Tuning a minibinder against flagellar FliJ

The target is the flagellar protein FliJ from Bacteriovoracales.

Target sequence: MKILVEVSLGELVDKISILRLKMERIKDATKVAAATKEEAVLVASLNSLNLAGIDAHLGALQAINGKLWQIEDDIRVQEKNRKFDDQFIELARSVYKVNDERFRAKDAVNQAYGSELEEVKSYEDYS

Starting binder: SEEEERRLLPALAAAIAAAAMWFFNRDGDGASAGVFDEDTDRMFKRLVEEAEKLLKRLRRRRRRRRRRS

Predicted complex (target, then binder):
């Protein structure tokens, strides 16, 4: 069963960028197939809106989410090796700093095309 | 105590790592990606701050012991 919910344009673009990262980086073929199917559905929806300049926004979010993906990998390696040093702290700080970039990029999409639904986030998350 | 602090750092690090891994939900279906809600983001930031403070305290204690030996 599928449930339809209203999401902001920024959330749609963000979700597509994450699905593309999953398609590129996950090795489990079943998970890749699921991500590919969903990405195709969401891309069709996005394309139906005929938004000039949207590919630049997709690229920006995919780059930002690529950073978060790498930070998560690096944190996992450090935790597995029990290496709790300055690098671990800086990786952990990078999570919320780069997530701030992600929020701003989603907001930029919403502002560029006048989306009616916007994600709300505390300013403390960006300081 | 120093022993409690030494045990606490790995626990904080594991909590931080677990919270960071929720970001992409790589083991779930293809659609999930979380933005921490306001309370979760605030707590994550506090965990990182406490881990940094603890690391600095443990370093100062190791440096003091080395100067004495």
């Amino acid at each position: 069963m599928k449930i339809l919910v209203e999401v902001s344009l920024g959330e749609l673009v963000d979700k597509i960028s994450i699905l593309r990262l999953k398609m590129e980086r996950i090795k489990d073929a079943t998970k890749v197939a699921a991500a590919t199917k969903e990405e195709a559905v969401l891309v069709a929806s996005l394309n139906s809106l005929n938004l000039a300049g949207i590919d630049a926004h997709l690229g920006a979010l995919q780059a930002i989410n690529g950073k978060l993906w790498q930070i998560e990998d690096d944190i996992r390696v450090q935790e597995k090796n029990r290496k709790f040093d300055d690098q671990f702290i800086e990786l952990a700080r990078s999570v919320y700093k780069v997530n701030d970039e992600r929020f701003r990029a989603k907001d930029a999409v919403n502002q560029a095309y006048g989306s009616e639904l916007e994600e709300v986030k505390s300013y403390e998350d960006y300081s | 105590s120093e022993e409690e602090e030494r045990r606490l750092l790995p626990a904080l690090a594991a909590a931080i790592a677990a919270a960071a891994m929720w970001f992409f939900n790589r083991d779930g279906d293809g659609a999930s990606a979380g933005v921490f809600d306001e309370d979760t983001d605030r707590m994550f930031k506090r965990l990182v701050e406490e881990a940094e403070k603890l690391l600095k305290r443990l370093r100062r204690r190791r440096r003091r012991r080395r100067r004495r030996s």

Nothing here is measured: the structures are computed, and each effect on binding reflects how a prediction model rates the interface.

What happens with tyrosine in place of the binder's Arg26 and alanine in place of Val35? Both sit in the loop between its two helices, where Arg26 lies against target Trp69 and pairs with Glu72 and Asp73, while Val35 grazes target Arg102. The mutations are predicted to be neutral, so the starting design remains the reference, the best design so far. Tyr26 meets target Ile18 and Trp69 and hydrogen-bonds to the Asn65 backbone, perhaps offsetting the lost salt bridges.

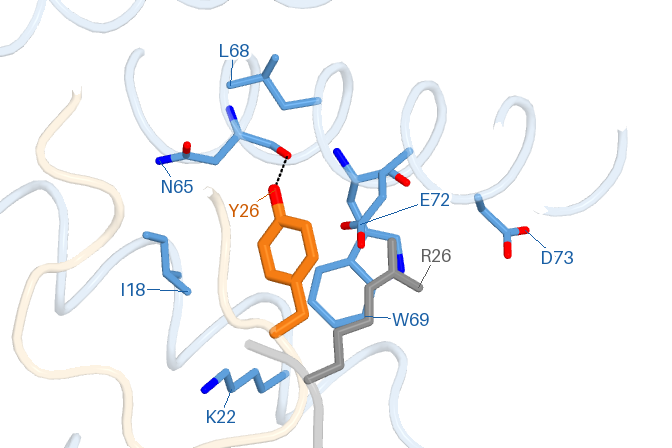
Tyrosine (orange) in place of Arg26 (gray), with target residues including Ile18, Asn65 and Trp69 in blue. The close-ups each come from a single predicted structure, whose polar contacts are dashed; only those that persist from model to model count as bonds in the text.

How about valine in place of both Leu9 and Ile16, first-helix residues that touch target Phe84 and Phe88, respectively? The modelled interaction gets weaker. Both valines still reach their aromatic partners, but the shorter side chains may cover them less well.

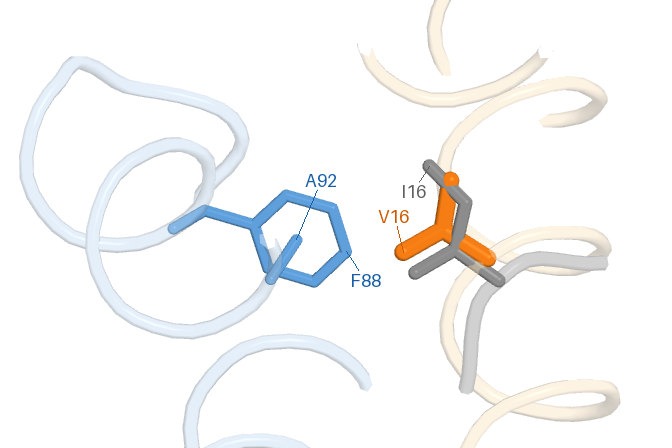
Valine in place of Ile16, near target Phe88 and Ala92.

What do isoleucine in place of Ala13 and tyrosine in place of Asp41 do? Ala13 rests against target Phe84 and Phe88, while Asp41, on the second helix, hardly reaches target Asn99. The pair is predicted to impair binding. Ile13 keeps both partners and Tyr41 finds target Tyr96, but binder Pro10 leaves Phe84, suggesting that added bulk shifts the fit.

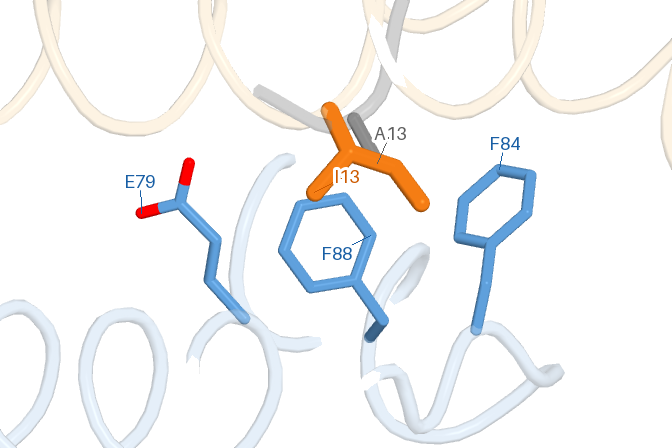
Isoleucine in place of Ala13, near target Phe84 and Phe88.

How does the binder fare with arginine in place of Leu9, serine in place of Ala31 and tyrosine in place of Val35? Leu9 touches target Phe84, while the two loop residues only skim the surface. This variant is far inferior by the score. The model cannot place it reliably, so no contacts explain the loss.

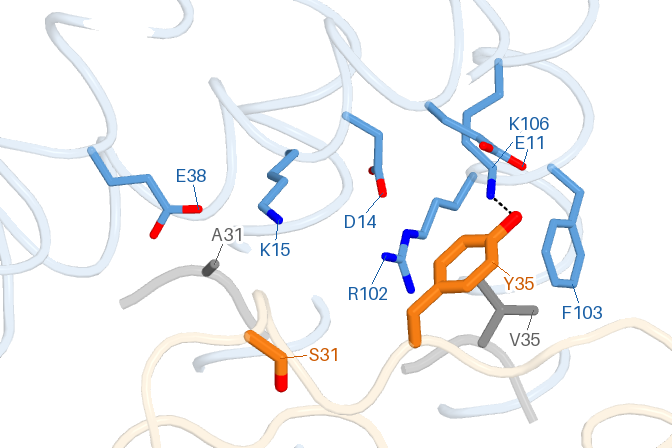
Tyrosine in place of Val35 and serine in place of Ala31, with target Lys15, Arg102 and Phe103.

What about glutamate in place of Phe23, valine in place of Phe44 and histidine in place of Arg59? The phenylalanines, one from each helix, share target Val95, and Arg59 pairs with target Asp86. The combination is expected to hurt badly. No dependable binding arrangement emerges, and lost hydrophobic packing is only one possible cause.

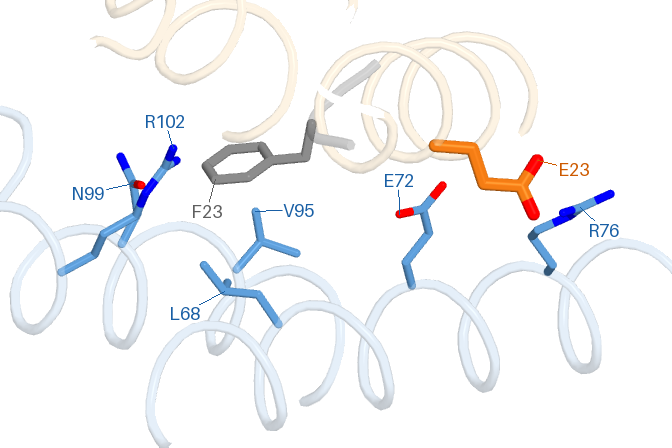
Glutamate in place of Phe23, overlaid on the reference pose near target Leu68, Val95 and Asn99.

What comes of leucine in place of Ala33, beside target Ile18, and phenylalanine in place of Leu55, beside target Asp85? These mutations are predicted to be deleterious. Leu33 keeps its partner and Phe55 spreads onto target Asp86 and Ile89, so their contacts offer no clear reason.

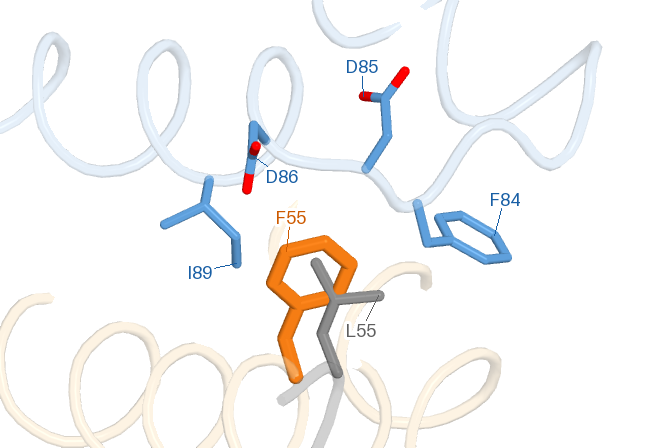
Phenylalanine in place of Leu55, near target Asp85, Asp86 and Ile89.

What if the second helix carries asparagine in place of Asp41 and serine in place of Glu52? Asp41 brushes target Asn99, while Glu52 touches target Ile89 and forms a salt bridge with Arg93. This variant is predicted to improve binding and becomes the reference. Asn41 hydrogen-bonds to target Asn99, Asp100 and the Tyr96 backbone, and lies against Phe103. A neutral amide can donate hydrogen bonds and probably suits the acidic Asp100 better than another negative charge. Ser52 keeps Ile89 and hydrogen-bonds to Arg93, so either mutation could contribute.

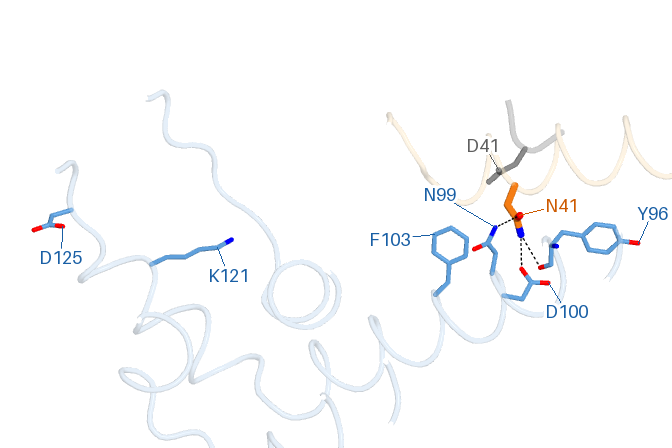
Asparagine in place of Asp41, near target Tyr96, Asn99, Asp100 and Phe103.

Does anything change with histidine in place of Ala17, which now grazes target Ile75 and Glu79, and leucine in place of Lys45, which touches target Tyr96? The modelled interaction stays about as strong. His17 settles against both neighbours and hydrogen-bonds to Glu79, and Leu45 keeps Tyr96. Binder Asn41 loses its bond to target Asp100, however, possibly cancelling any gain.

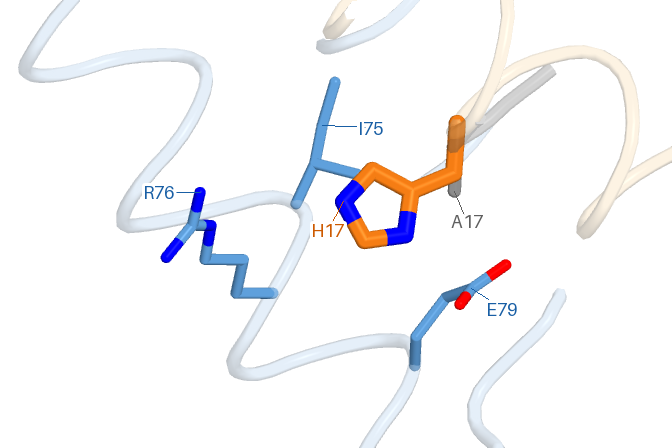
Histidine in place of Ala17, near target Ile75, Arg76 and Glu79.

What follows from glutamate in place of Met21 and glutamine in place of Glu49? Met21 leans on target Arg76, and Glu49 bonds to target Arg93 and Tyr96. The predicted effect is neutral. Glu21 gains a salt bridge to Arg76 while Gln49 makes no lasting contact, which may be an even trade.

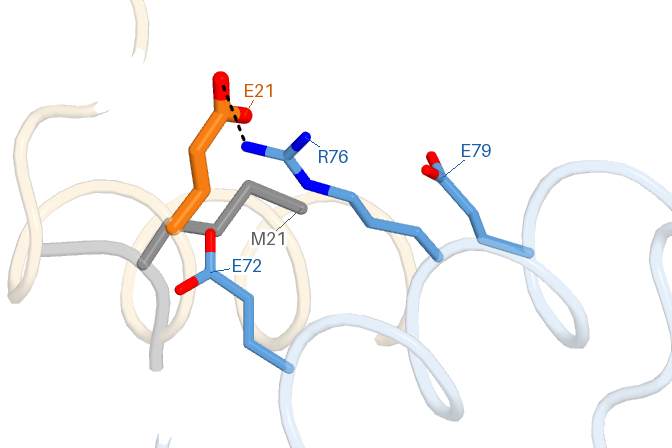
Glutamate in place of Met21, near target Glu72, Arg76 and Glu79.

How does the second helix take tryptophan in place of Val48 and valine in place of Ala51? Val48 sits against target Ala92 and Tyr96, and Ala51 just reaches target Ile89. The variant is inferior by the score. Trp48 adds Ile89 and Arg93 of the target, while Val51 has no steady partner. Binder Leu9 and Ala13 lose target Phe84, and binder Ile16 loses target Phe88, suggesting that the large ring displaces the first helix.

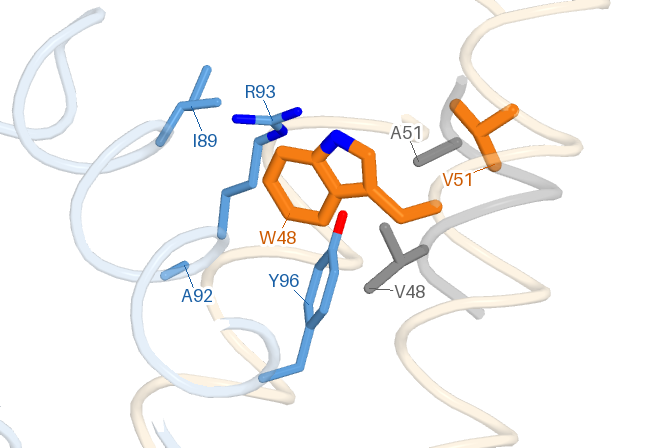
Tryptophan in place of Val48 and valine in place of Ala51, near target Ile89, Ala92 and Tyr96, with the reference overlaid on the new pose.

What about methionine in place of Gly30, with glutamine in place of both Glu38 and Glu49? The Gly30 backbone bonds to target Lys22, binder Glu38 touches target Phe103, and Glu49 holds target Arg93 and Tyr96. Predicted binding is essentially unchanged. Met30 meets the target's own Glu38 and Gln38 keeps Phe103, while Gln49 again lets go, so the Glu49 bonds appear dispensable.

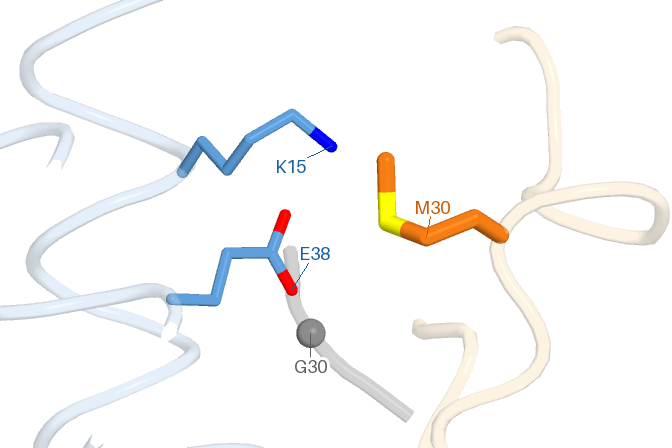
Methionine in place of Gly30, near target Lys15 and Glu38, with the reference overlaid on the new pose.

What is the effect of phenylalanine in place of Arg26, threonine in place of Asp27 and tyrosine in place of Lys45? The two loop residues form salt bridges with target Asp73 and Arg76, respectively, and Lys45 touches target Tyr96. The modelled interaction gets much weaker. The new rings retain target Trp69 and Tyr96, but both bridges vanish. Since tyrosine was tolerated at position 26, the problem may be losing several polar contacts without replacement.

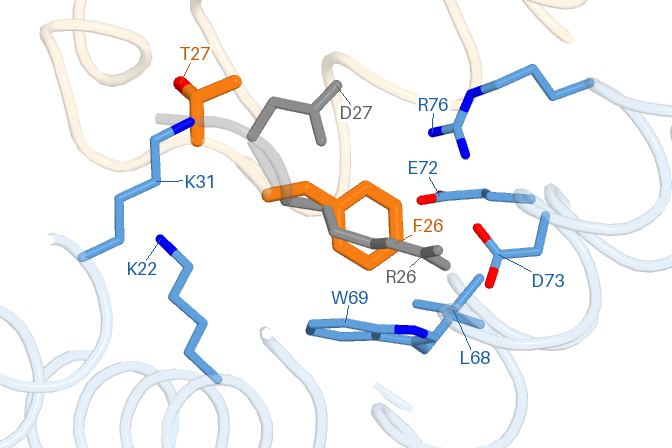
Phenylalanine in place of Arg26 and threonine in place of Asp27, near target Trp69, Asp73 and Arg76.

Where do alanine in place of Gly30, proline in place of Glu38 and methionine in place of Leu55 leave the binder? The originals contact target Lys22, Phe103 and Asp85, respectively. The variant is about level by the score. Ala30 meets target Leu19 and Glu38, Pro38 keeps Phe103, and Met55 adds target Asp86 and Ile89. Lost packing at binder Leu9 and Ala31 may balance these gains.

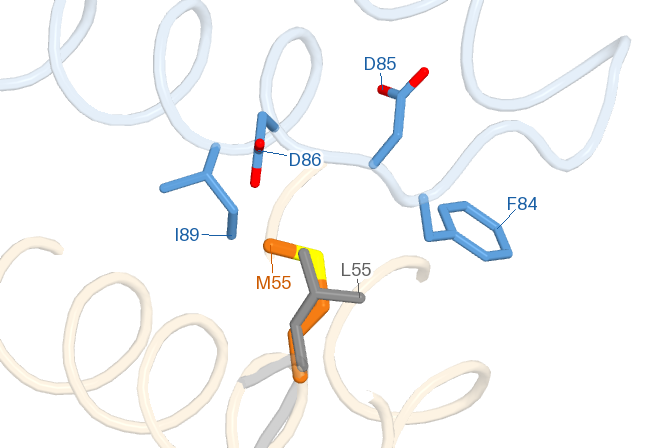
Methionine in place of Leu55, near target Asp85, Asp86 and Ile89.

How about serine in place of Ala14, which skims target Glu79, and isoleucine in place of Val48, which touches target Ala92 and Tyr96? The pair is expected neither to help nor to hurt. Ser14 hydrogen-bonds to Glu79, and Ile48 adds target Arg93. One extra carbon seems to fit here without much benefit.

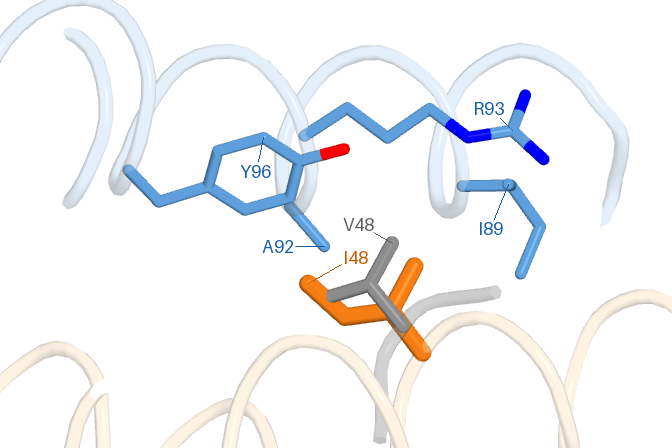
Isoleucine in place of Val48, near target Ala92, Arg93 and Tyr96.

What happens with isoleucine in place of Ala17, histidine in place of Phe23 and serine in place of Ala31? Ala17 scarcely reaches target Ile75 and Glu79, Phe23 lies against target Val95, and Ala31 touches target Lys15 and Leu19. The mutations are predicted to be beneficial, and all three enter the reference. Ile17 contacts target Ile75, Glu79, Phe84 and Phe88, plausibly filling a largely hydrophobic gap. His23 hydrogen-bonds to target Asn65 and rests against Leu68 and Arg102, while Ser31 makes little contact. No variant separates their contributions.

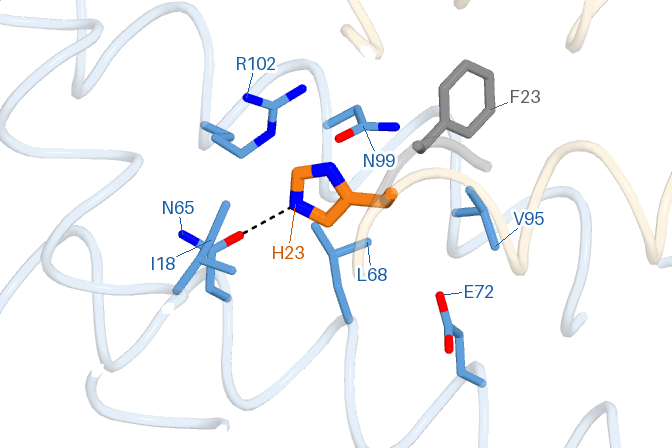
Histidine in place of Phe23, near target Asn65, Leu68 and Arg102.

What do proline in place of Asp27 and arginine in place of Leu55 bring? The Asp27 backbone bonds to target Lys31, and Leu55 touches target Asp85. Together they are predicted to impair binding. Pro27 keeps the backbone bond and Arg55 gains a salt bridge with target Asp86, so the contacts do not explain the decline.

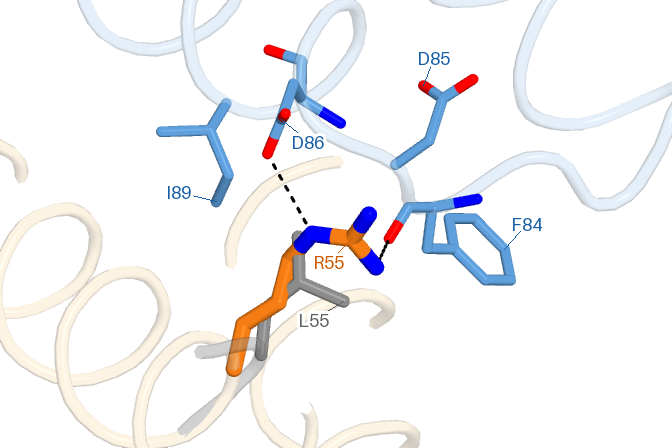
Arginine in place of Leu55, near target Phe84, Asp85 and Asp86.

How does the binder respond to tyrosine in place of Ala13, glycine in place of Met21 and alanine in place of Val48? Ala13 faces target Phe84 and Phe88, Met21 spans target Glu72, Ile75 and Arg76, and Val48 meets target Ala92 and Tyr96. The predicted effect is strongly deleterious. Tyr13 and Ala48 keep those partners, but Gly21 loses nearly all contact. Glycine may also loosen the helix, and tyrosine may crowd its site.

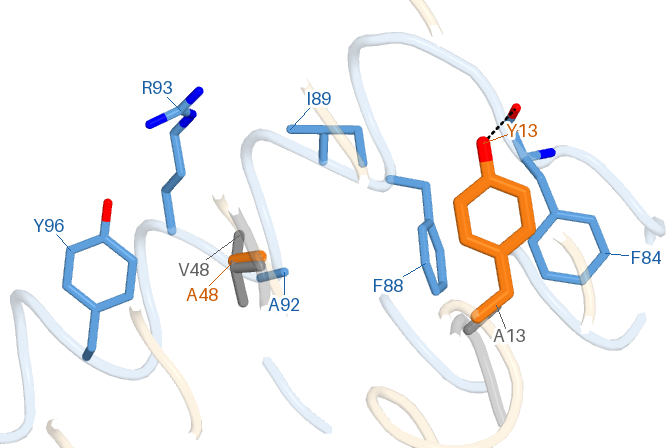
Alanine in place of Val48 and tyrosine in place of Ala13, near target Phe84, Phe88, Ala92 and Tyr96.

The best design overall carries Ile17, His23, Ser31, Asn41 and Ser52. It is far superior to the start by the score, and its interface is predicted with confidence.

Final binder: SEEEERRLLPALAAAIIAAAMWHFNRDGDGSSAGVFDEDTNRMFKRLVEEASKLLKRLRRRRRRRRRRS

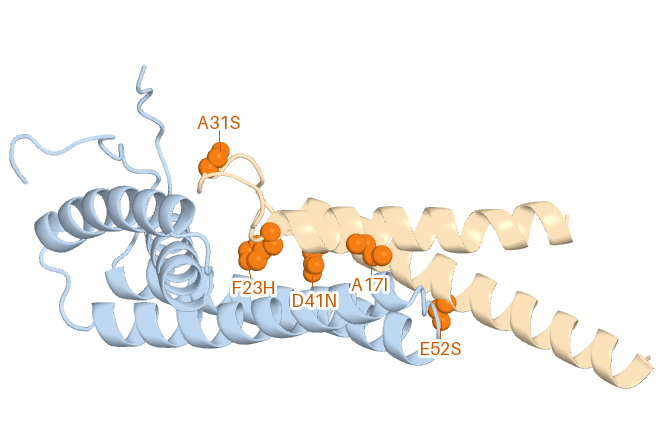
The final complex, with the target pale blue, the binder pale orange and the side chains that differ from the start as orange spheres.

Against FliJ, the predictions favor closely fitted hydrophobic side chains supported by hydrogen bonds. On the binder's first helix, that means a small Ala13 and larger Ile16 and Ile17 at the target's Phe84 and Phe88 patch, with His23 offering a polar ring to target Asn65. In the loop, aromatic Phe24 covers target Leu68 and Trp69, and position 26 seems to want a side chain that can both pack and hydrogen-bond. On the second helix, the favored residues are a neutral amide at 41 beside target Asn99 and Asp100, Phe44 and valine or isoleucine at 48 against target Ala92 and Tyr96, and a small polar Ser52 near target Arg93.

The predictions disfavor variants with bulk at binder position 13, tryptophan at 48, glycine at 21, shorter side chains at 9 and 16, or a loop stripped of polar contacts at 26 and 27. Because every variant combines mutations, each of these preferences is an inference. Extra contacts alone often bring no predicted gain, so a new one is best judged by what it costs elsewhere.